Researcher: The target is a PTS EIIA type-2 domain-containing protein from Lactobacillaceae.

Target sequence: MMKLFRKNVYTDVELADNNEIAALKLIAHTAADKLGVDEQELKSGLIVREAMSTSAMGDIAVPHANASDIANPTVLAFTFAEPIIWGEAPTHSVDTVIALIMPRNEHQEDYNDVLDSFAKHMTQPADVAAMAASKQDENGLVNIINNWLPVTVLA

Starting binder sequence: DLKIKKKELLQALYLFAHMEHGEDAKVDIDVDLTEEEAIVTFNIIDSDGNPVNITVRYDIKKEEVELLYANVEVTQKYLSLLRFLFKFLLNN

Predicted structure:
Amino acid sequence: MMKLFRKNVYTDVELADNNEIAALKLIAHTAADKLGVDEQELKSGLIVREAMSTSAMGDIAVPHANASDIANPTVLAFTFAEPIIWGEAPTHSVDTVIALIMPRNEHQEDYNDVLDSFAKHMTQPADVAAMAASKQDENGLVNIINNWLPVTVLA
Amino acid sequence: DLKIKKKELLQALYLFAHMEHGEDAKVDIDVDLTEEEAIVTFNIIDSDGNPVNITVRYDIKKEEVELLYANVEVTQKYLSLLRFLFKFLLNN
């Protein structure tokens, strides 16, 4: 079951450069440290997946990758002191990043269910506003993101 | 350090090759990296058993990818993905 825990929420994060590459490096480092997995493997996975298809959806991005040596899907959430410039053509101004780290051998379809749910919520102005209002509210972020995560994530 | 960059580039290129050509693909990659360019040769047997041989050059200063050789059709999307990887790993 994929769930965001409060311990995996990072608010008001500052980056030296407010761009997608700096954000992905931070996410890889943080996730690798938390999970005890190889940081370079995770960084490469995040970058390759993002290159194949941007994970930006308006004000949020949902970068994702597989990692060796984890048993369970992991969700991390990051909000930033300054917006992140995400992508090149088109660019997005991203406030909130929800990273999905899955065990090796998970299918793309497991990611697709999560990505589809988040994309659907991002088409609804009330949901967009609720996410934006929670940038510095760790409990609010946990509640919103867990409500957007599909209940039936397959093992 | 070129040696460290080459190692990081190779790891990313292996992941890229498996995502593009199959998890079961047999992937051999040669990288010739200098301060001015990367020349990368993919010698792959894809998941269906078909040979895929592609050589590209990335100009580090211009941030441009050039297709030097391919035995298969290489799309602009494929080259754009490679350009992103080279730029991220060699220009940052």

All structures and binding effects discussed here are computed rather than measured.

Is there any binding penalty from Q11I with F88I?

Modeller: Yes, a predicted penalty, so the starting design remains the incumbent. Binder position 11 is in helix 1 and position 88 in helix 2. Neither design has a reliable placement on the target, so contacts cannot explain the result.

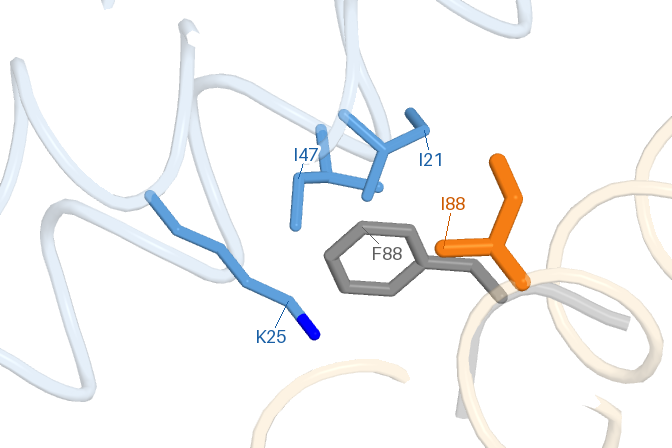
F88I beside target Ile21, Lys25 and Ile47, with the old side chain gray, the new one orange and target residues blue. The close-ups each come from a single predicted structure, whose polar contacts are dashed; the text counts only contacts that most of the models share.

Researcher: Is F84V with L85N an improvement or a regression?

Modeller: A predicted regression, and we keep neither. Both mutations reduce the nonpolar surface of helix 2, which may matter, but the binding geometry is still uncertain.

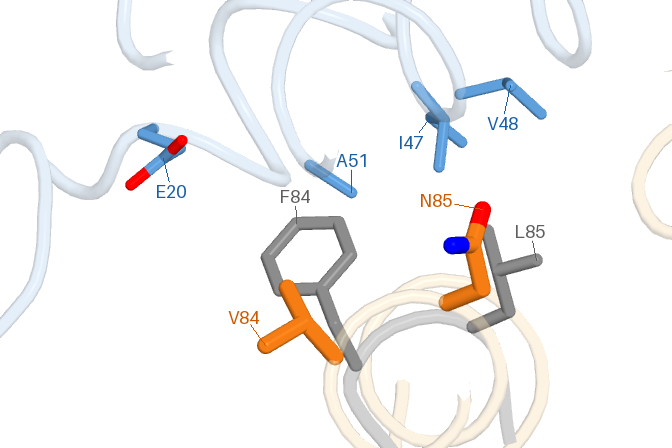
F84V and L85N beside target Glu20, Ile47, Val48 and Ala51.

Researcher: What do Q11H and K77M do to the strength of the complex?

Modeller: They are predicted to weaken it, so the incumbent stays. Helix 1 trades an amide for an imidazole ring and helix 2 loses a positive charge, with no dependable contacts to interpret.

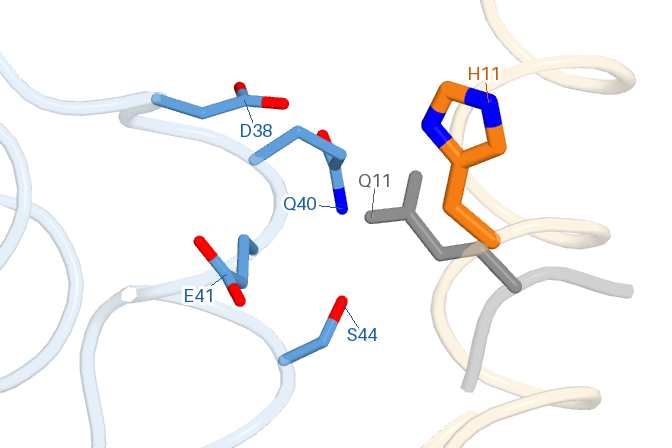
Q11H beside target Asp38, Gln40, Glu41 and Ser44.

Researcher: Should L81A with L89F be considered a downgrade?

Modeller: No, a large predicted upgrade, and it becomes the incumbent. The binder now has a credible placement. On helix 2, Ala81 rests against target Ala51, while Phe89 grazes target Gln40 and Ile47. A smaller residue at 81 may let the helix sit closer, though this variant cannot separate the mutations' effects.

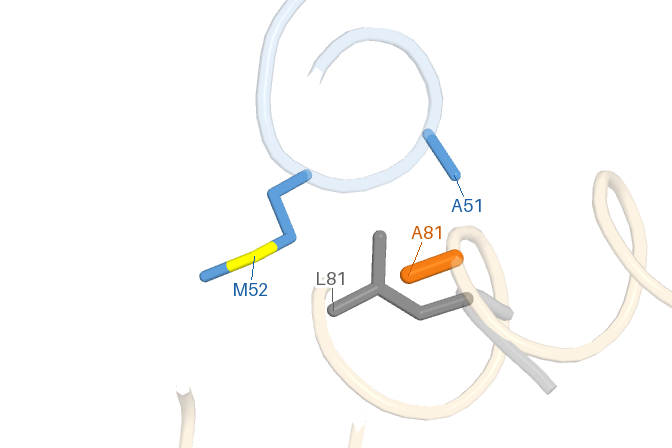
L81A beside target Ala51 and Met52.

Researcher: Does L15D carry a binding penalty?

Modeller: Yes, a penalty is predicted, and leucine stays. Leu15, in binder helix 1, lies against target Ser44 and Val48. Aspartate hydrogen-bonds to that serine but loses the valine. Binder Glu8 gains a salt bridge to target Lys43, and binder Met19 reaches Val48, yet these apparently cannot offset putting a charge by a nonpolar patch.

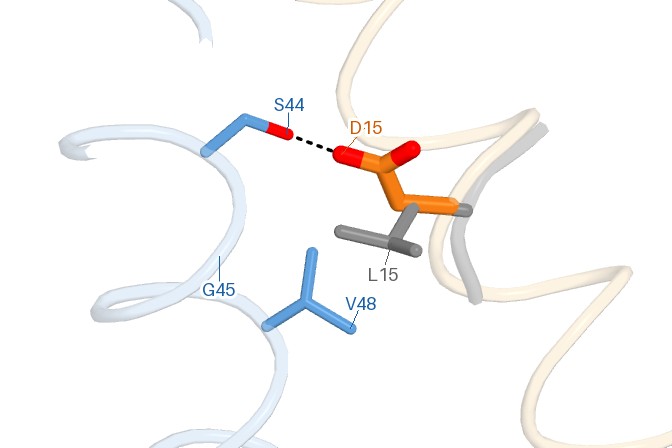
L15D beside target Ser44, Gly45 and Val48.

Researcher: In binding terms, is E20T with F84W an improvement or a regression?

Modeller: A computed improvement, and both carry forward. On helix 1, Thr20 settles against target Met52, which glutamate only brushed. On helix 2, Trp84 keeps the contact with target Glu20 but trades target Ile47, Glu50 and Ala51 for Ile21, Gly87 and Glu88. Its larger ring may help by spanning a target helix and loop.

Elsewhere, binder Glu8 gains a backbone hydrogen bond with target Gln40 and a salt bridge with Lys43. Binder Ala12 meets target Ser44, while binder Leu85 leaves Ala51.

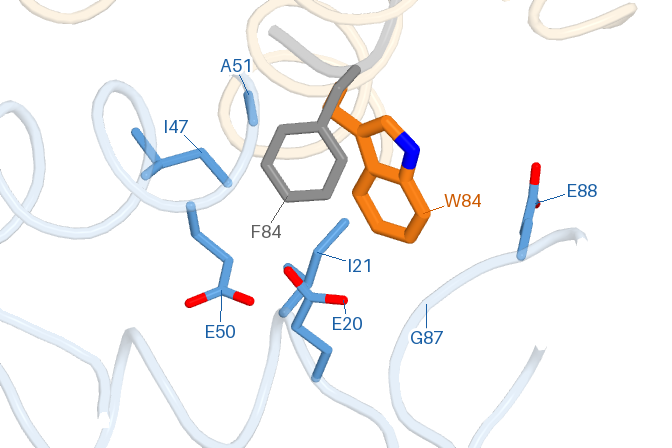
F84W beside target Glu20, Ile21, Ile47, Gly87 and Glu88.

Researcher: How do E8I and L85M affect the strength of the complex?

Modeller: They weaken it greatly in the prediction, and both are dropped. Ile8, in helix 1, still touches target Gln40 but loses the hydrogen bond and salt bridge. Binder Met85 keeps target Val48 and swaps Ile47 for Ala51, while binder Trp84 slips off target Ile21 and Gly87. Either the lost polar contacts or the rearranged packing could be responsible.

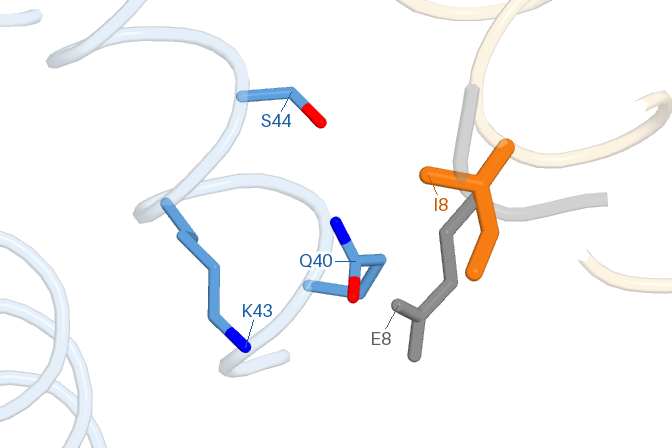
E8I beside target Gln40, Lys43 and Ser44.

Researcher: Would E8L with N92Q count as a downgrade from the incumbent?

Modeller: Yes, a large predicted downgrade, so the incumbent holds. Binder Leu8 also touches target Gln40 without glutamate's polar interactions. Gln92, in a binder loop, meets target Ile21, whereas asparagine skimmed Lys25, and binder Trp84 loses target Gly87 and Glu88. The similar results suggest that position 8 prefers a polar residue, although neither variant changes it alone.

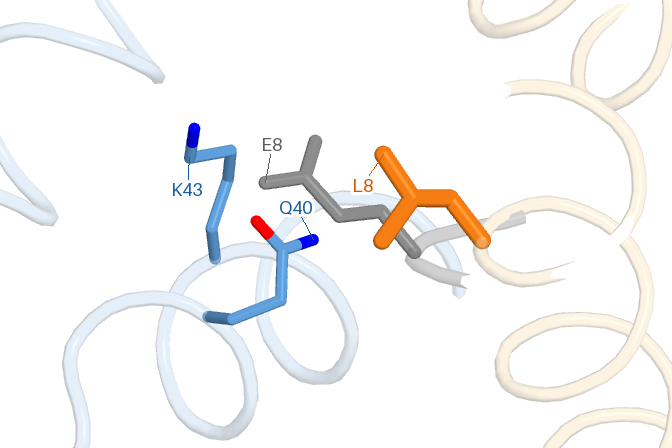
E8L beside target Gln40 and Lys43.

Researcher: Any binding penalty from W84L with F88L?

Modeller: Yes, a heavy predicted penalty, so both rings stay. Binder Leu84 touches target Ile21 and Ala51 but misses the loop. Binder Phe88 lies against target Ile21, Lys25, Lys43 and Ile47, with a backbone hydrogen bond to Lys25; leucine loses that bond and Lys43. Binder Glu8 also loses its polar contacts. Leucines are probably too small to cover this surface.

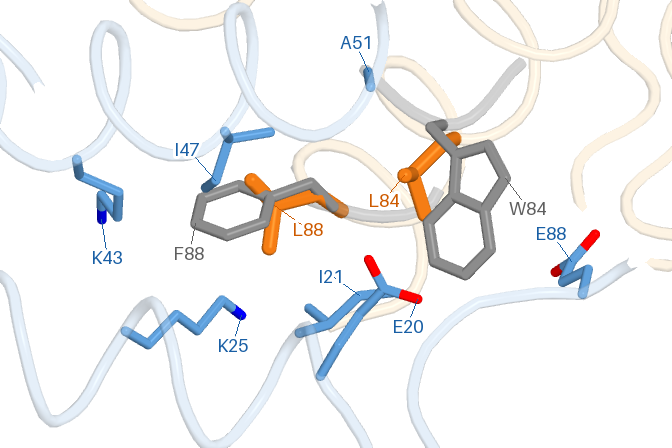
W84L and F88L beside target Glu20, Ile21, Lys25, Lys43, Ile47, Ala51 and Glu88.

Researcher: Is W84F alone an improvement or a regression?

Modeller: A modelled regression, so tryptophan stays. Phenylalanine returns to target Ile47, Glu50 and Ala51, giving up Ile21 and the loop. Binder Glu8 loses its polar contacts, and binder Ala12 leaves target Ser44. This isolates a benefit from tryptophan, perhaps partly through how it seats the whole binder.

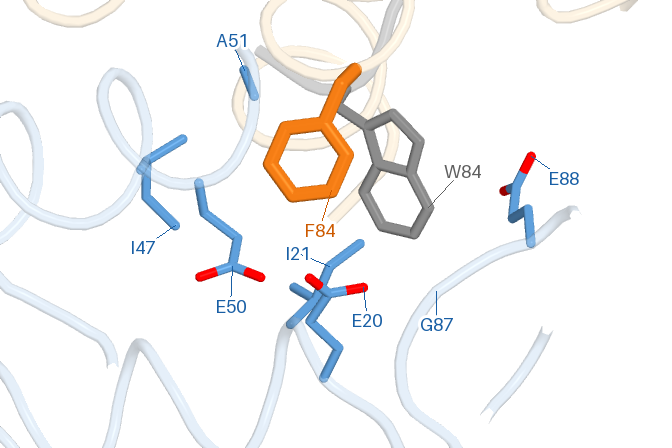
W84F beside target Ile21, Ile47, Glu50, Ala51, Gly87 and Glu88.

Researcher: What happens to the complex with L15P and F88L?

Modeller: It is predicted to be much weaker, and neither is kept. Binder Pro15 loses target Ser44 and scarcely reaches Val48, while binder Leu88 retains only target Ile21. Binder Gln11 gains a hydrogen bond to target Gln40, but binder Glu8 disengages. Proline lacks a backbone amide hydrogen and may distort helix 1, compounding the loss of the ring.

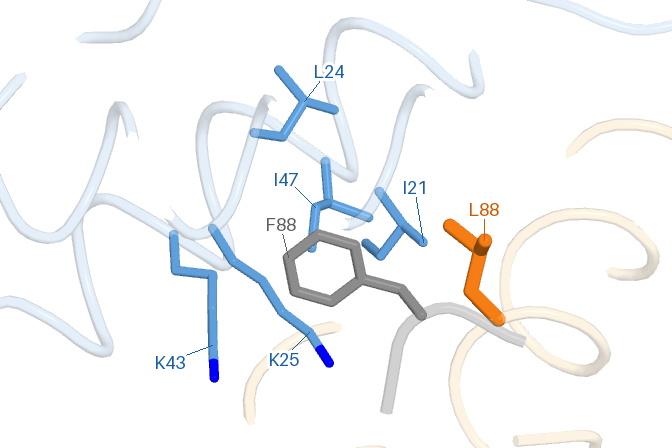
F88L beside target Ile21, Leu24, Lys25, Lys43 and Ile47.

Researcher: Should we regard Q11S with N92Q as a downgrade?

Modeller: No, essentially a lateral move in predicted binding, and the incumbent stays. Binder Gln11 rests on target Gln40, whereas serine only brushes Gln40 and Ser44. Binder position 92 goes from grazing target Lys25 to having no lasting contact. Both positions seem peripheral.

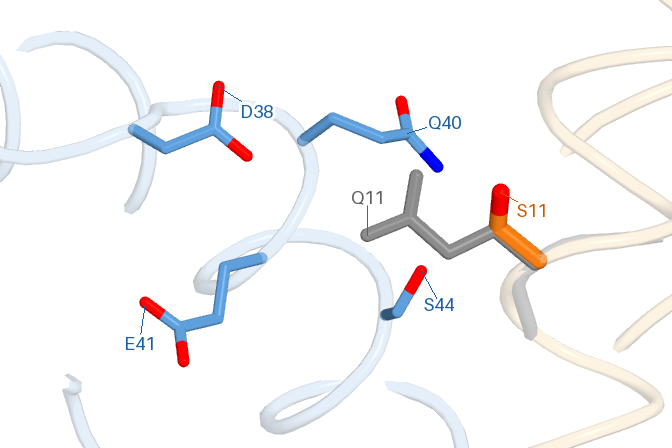
Q11S beside target Asp38, Gln40, Glu41 and Ser44.

Researcher: Is there a binding penalty from L85I?

Modeller: None; it's a predicted bonus, giving a new incumbent. Binder Leu85 touches target Ile47 and Val48, while isoleucine keeps only Val48. The salt bridges from binder Glu8 to target Lys43 and binder Lys87 to target Glu88 also disappear. Isoleucine's branching may fit better, but the contacts do not explain the gain.

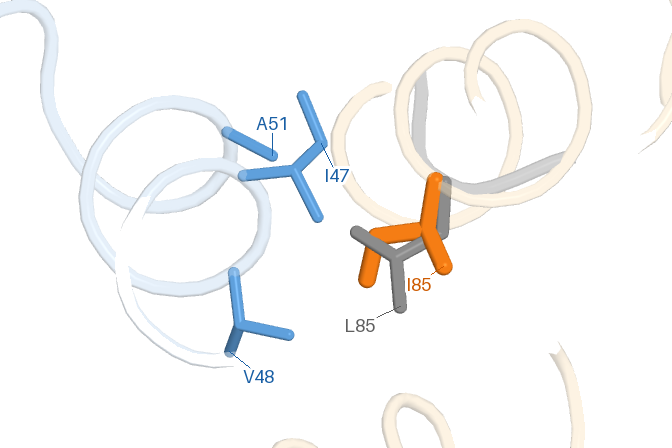
L85I beside target Ile47, Val48 and Ala51.

Researcher: Is F16I with A81L an improvement or a regression over that incumbent?

Modeller: A large predicted regression, and both are discarded. Ile16, in helix 1, touches target Val48 and Met52 just as phenylalanine does. Binder Leu81 extends beyond target Ala51 to Met52, which binder Thr20 no longer reaches. Crowding at 81 would fit the earlier L81A result, though losing the aromatic ring could also matter. The returning salt bridge from binder Glu8 evidently cannot compensate.

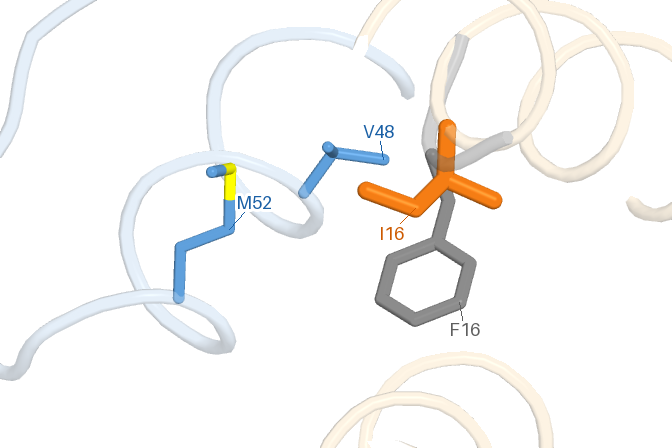
F16I beside target Val48 and Met52.

Researcher: What do L15R and F88L do to binding strength?

Modeller: They are expected to reduce it sharply, so the incumbent stands. Binder Arg15 leaves target Ser44 and Val48, touches Gly45 and hydrogen-bonds to the backbones of Glu41 and Asn66, but sits near the like charge of target Arg104. Binder Leu88 keeps only target Ile21 and Ile47. Repulsion and lost packing plausibly outweigh the new bonds.

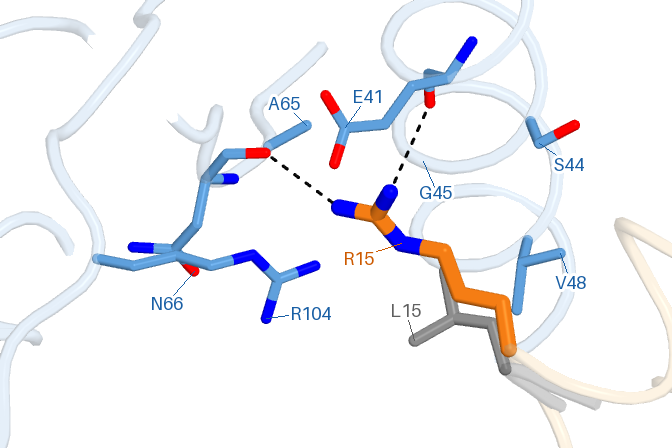
L15R beside target Glu41, Ser44, Gly45, Val48, Asn66 and Arg104.

Researcher: Which design ranks best overall?

Modeller: The one carrying E20T, L81A, F84W, L85I and L89F. Its interface is confidently modelled, and its predicted binding is far better than the starting design's.

Final sequence: DLKIKKKELLQALYLFAHMTHGEDAKVDIDVDLTEEEAIVTFNIIDSDGNPVNITVRYDIKKEEVELLYANVEVTQKYLSALRWIFKFFLNN

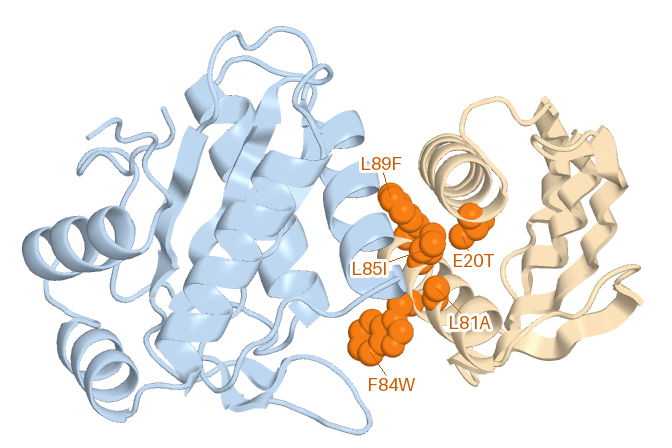
The whole final complex, with the target pale blue, the binder pale orange and side chains that differ from the start as orange spheres.

Researcher: What does this target want from a binder?

Modeller: The predictions favor two helices covering the largely nonpolar surface around target Ile21, Ile47, Val48, Ala51 and Met52. On binder helix 2, they favor tryptophan at 84 to reach the target loop, isoleucine at 85 against Val48, and probably a small residue at 81 and phenylalanines at 88 and 89. Binder Arg83 adds a salt bridge to target Glu88.

On binder helix 1, they favor nonpolar Leu15, with Phe16, Met19 and Thr20 gathered around target Met52, Ala12 against target Ser44 and Glu8 beside target Gln40. Only the preferences at 15, 84 and 85 rest on single mutations; the others come from paired mutations or contacts alone.

The predictions discourage charge or proline at binder position 15, aliphatic residues at 8, bulk at 81 and smaller side chains at 84 or 88. They also give little reason to sacrifice nonpolar packing for an extra hydrogen bond or salt bridge.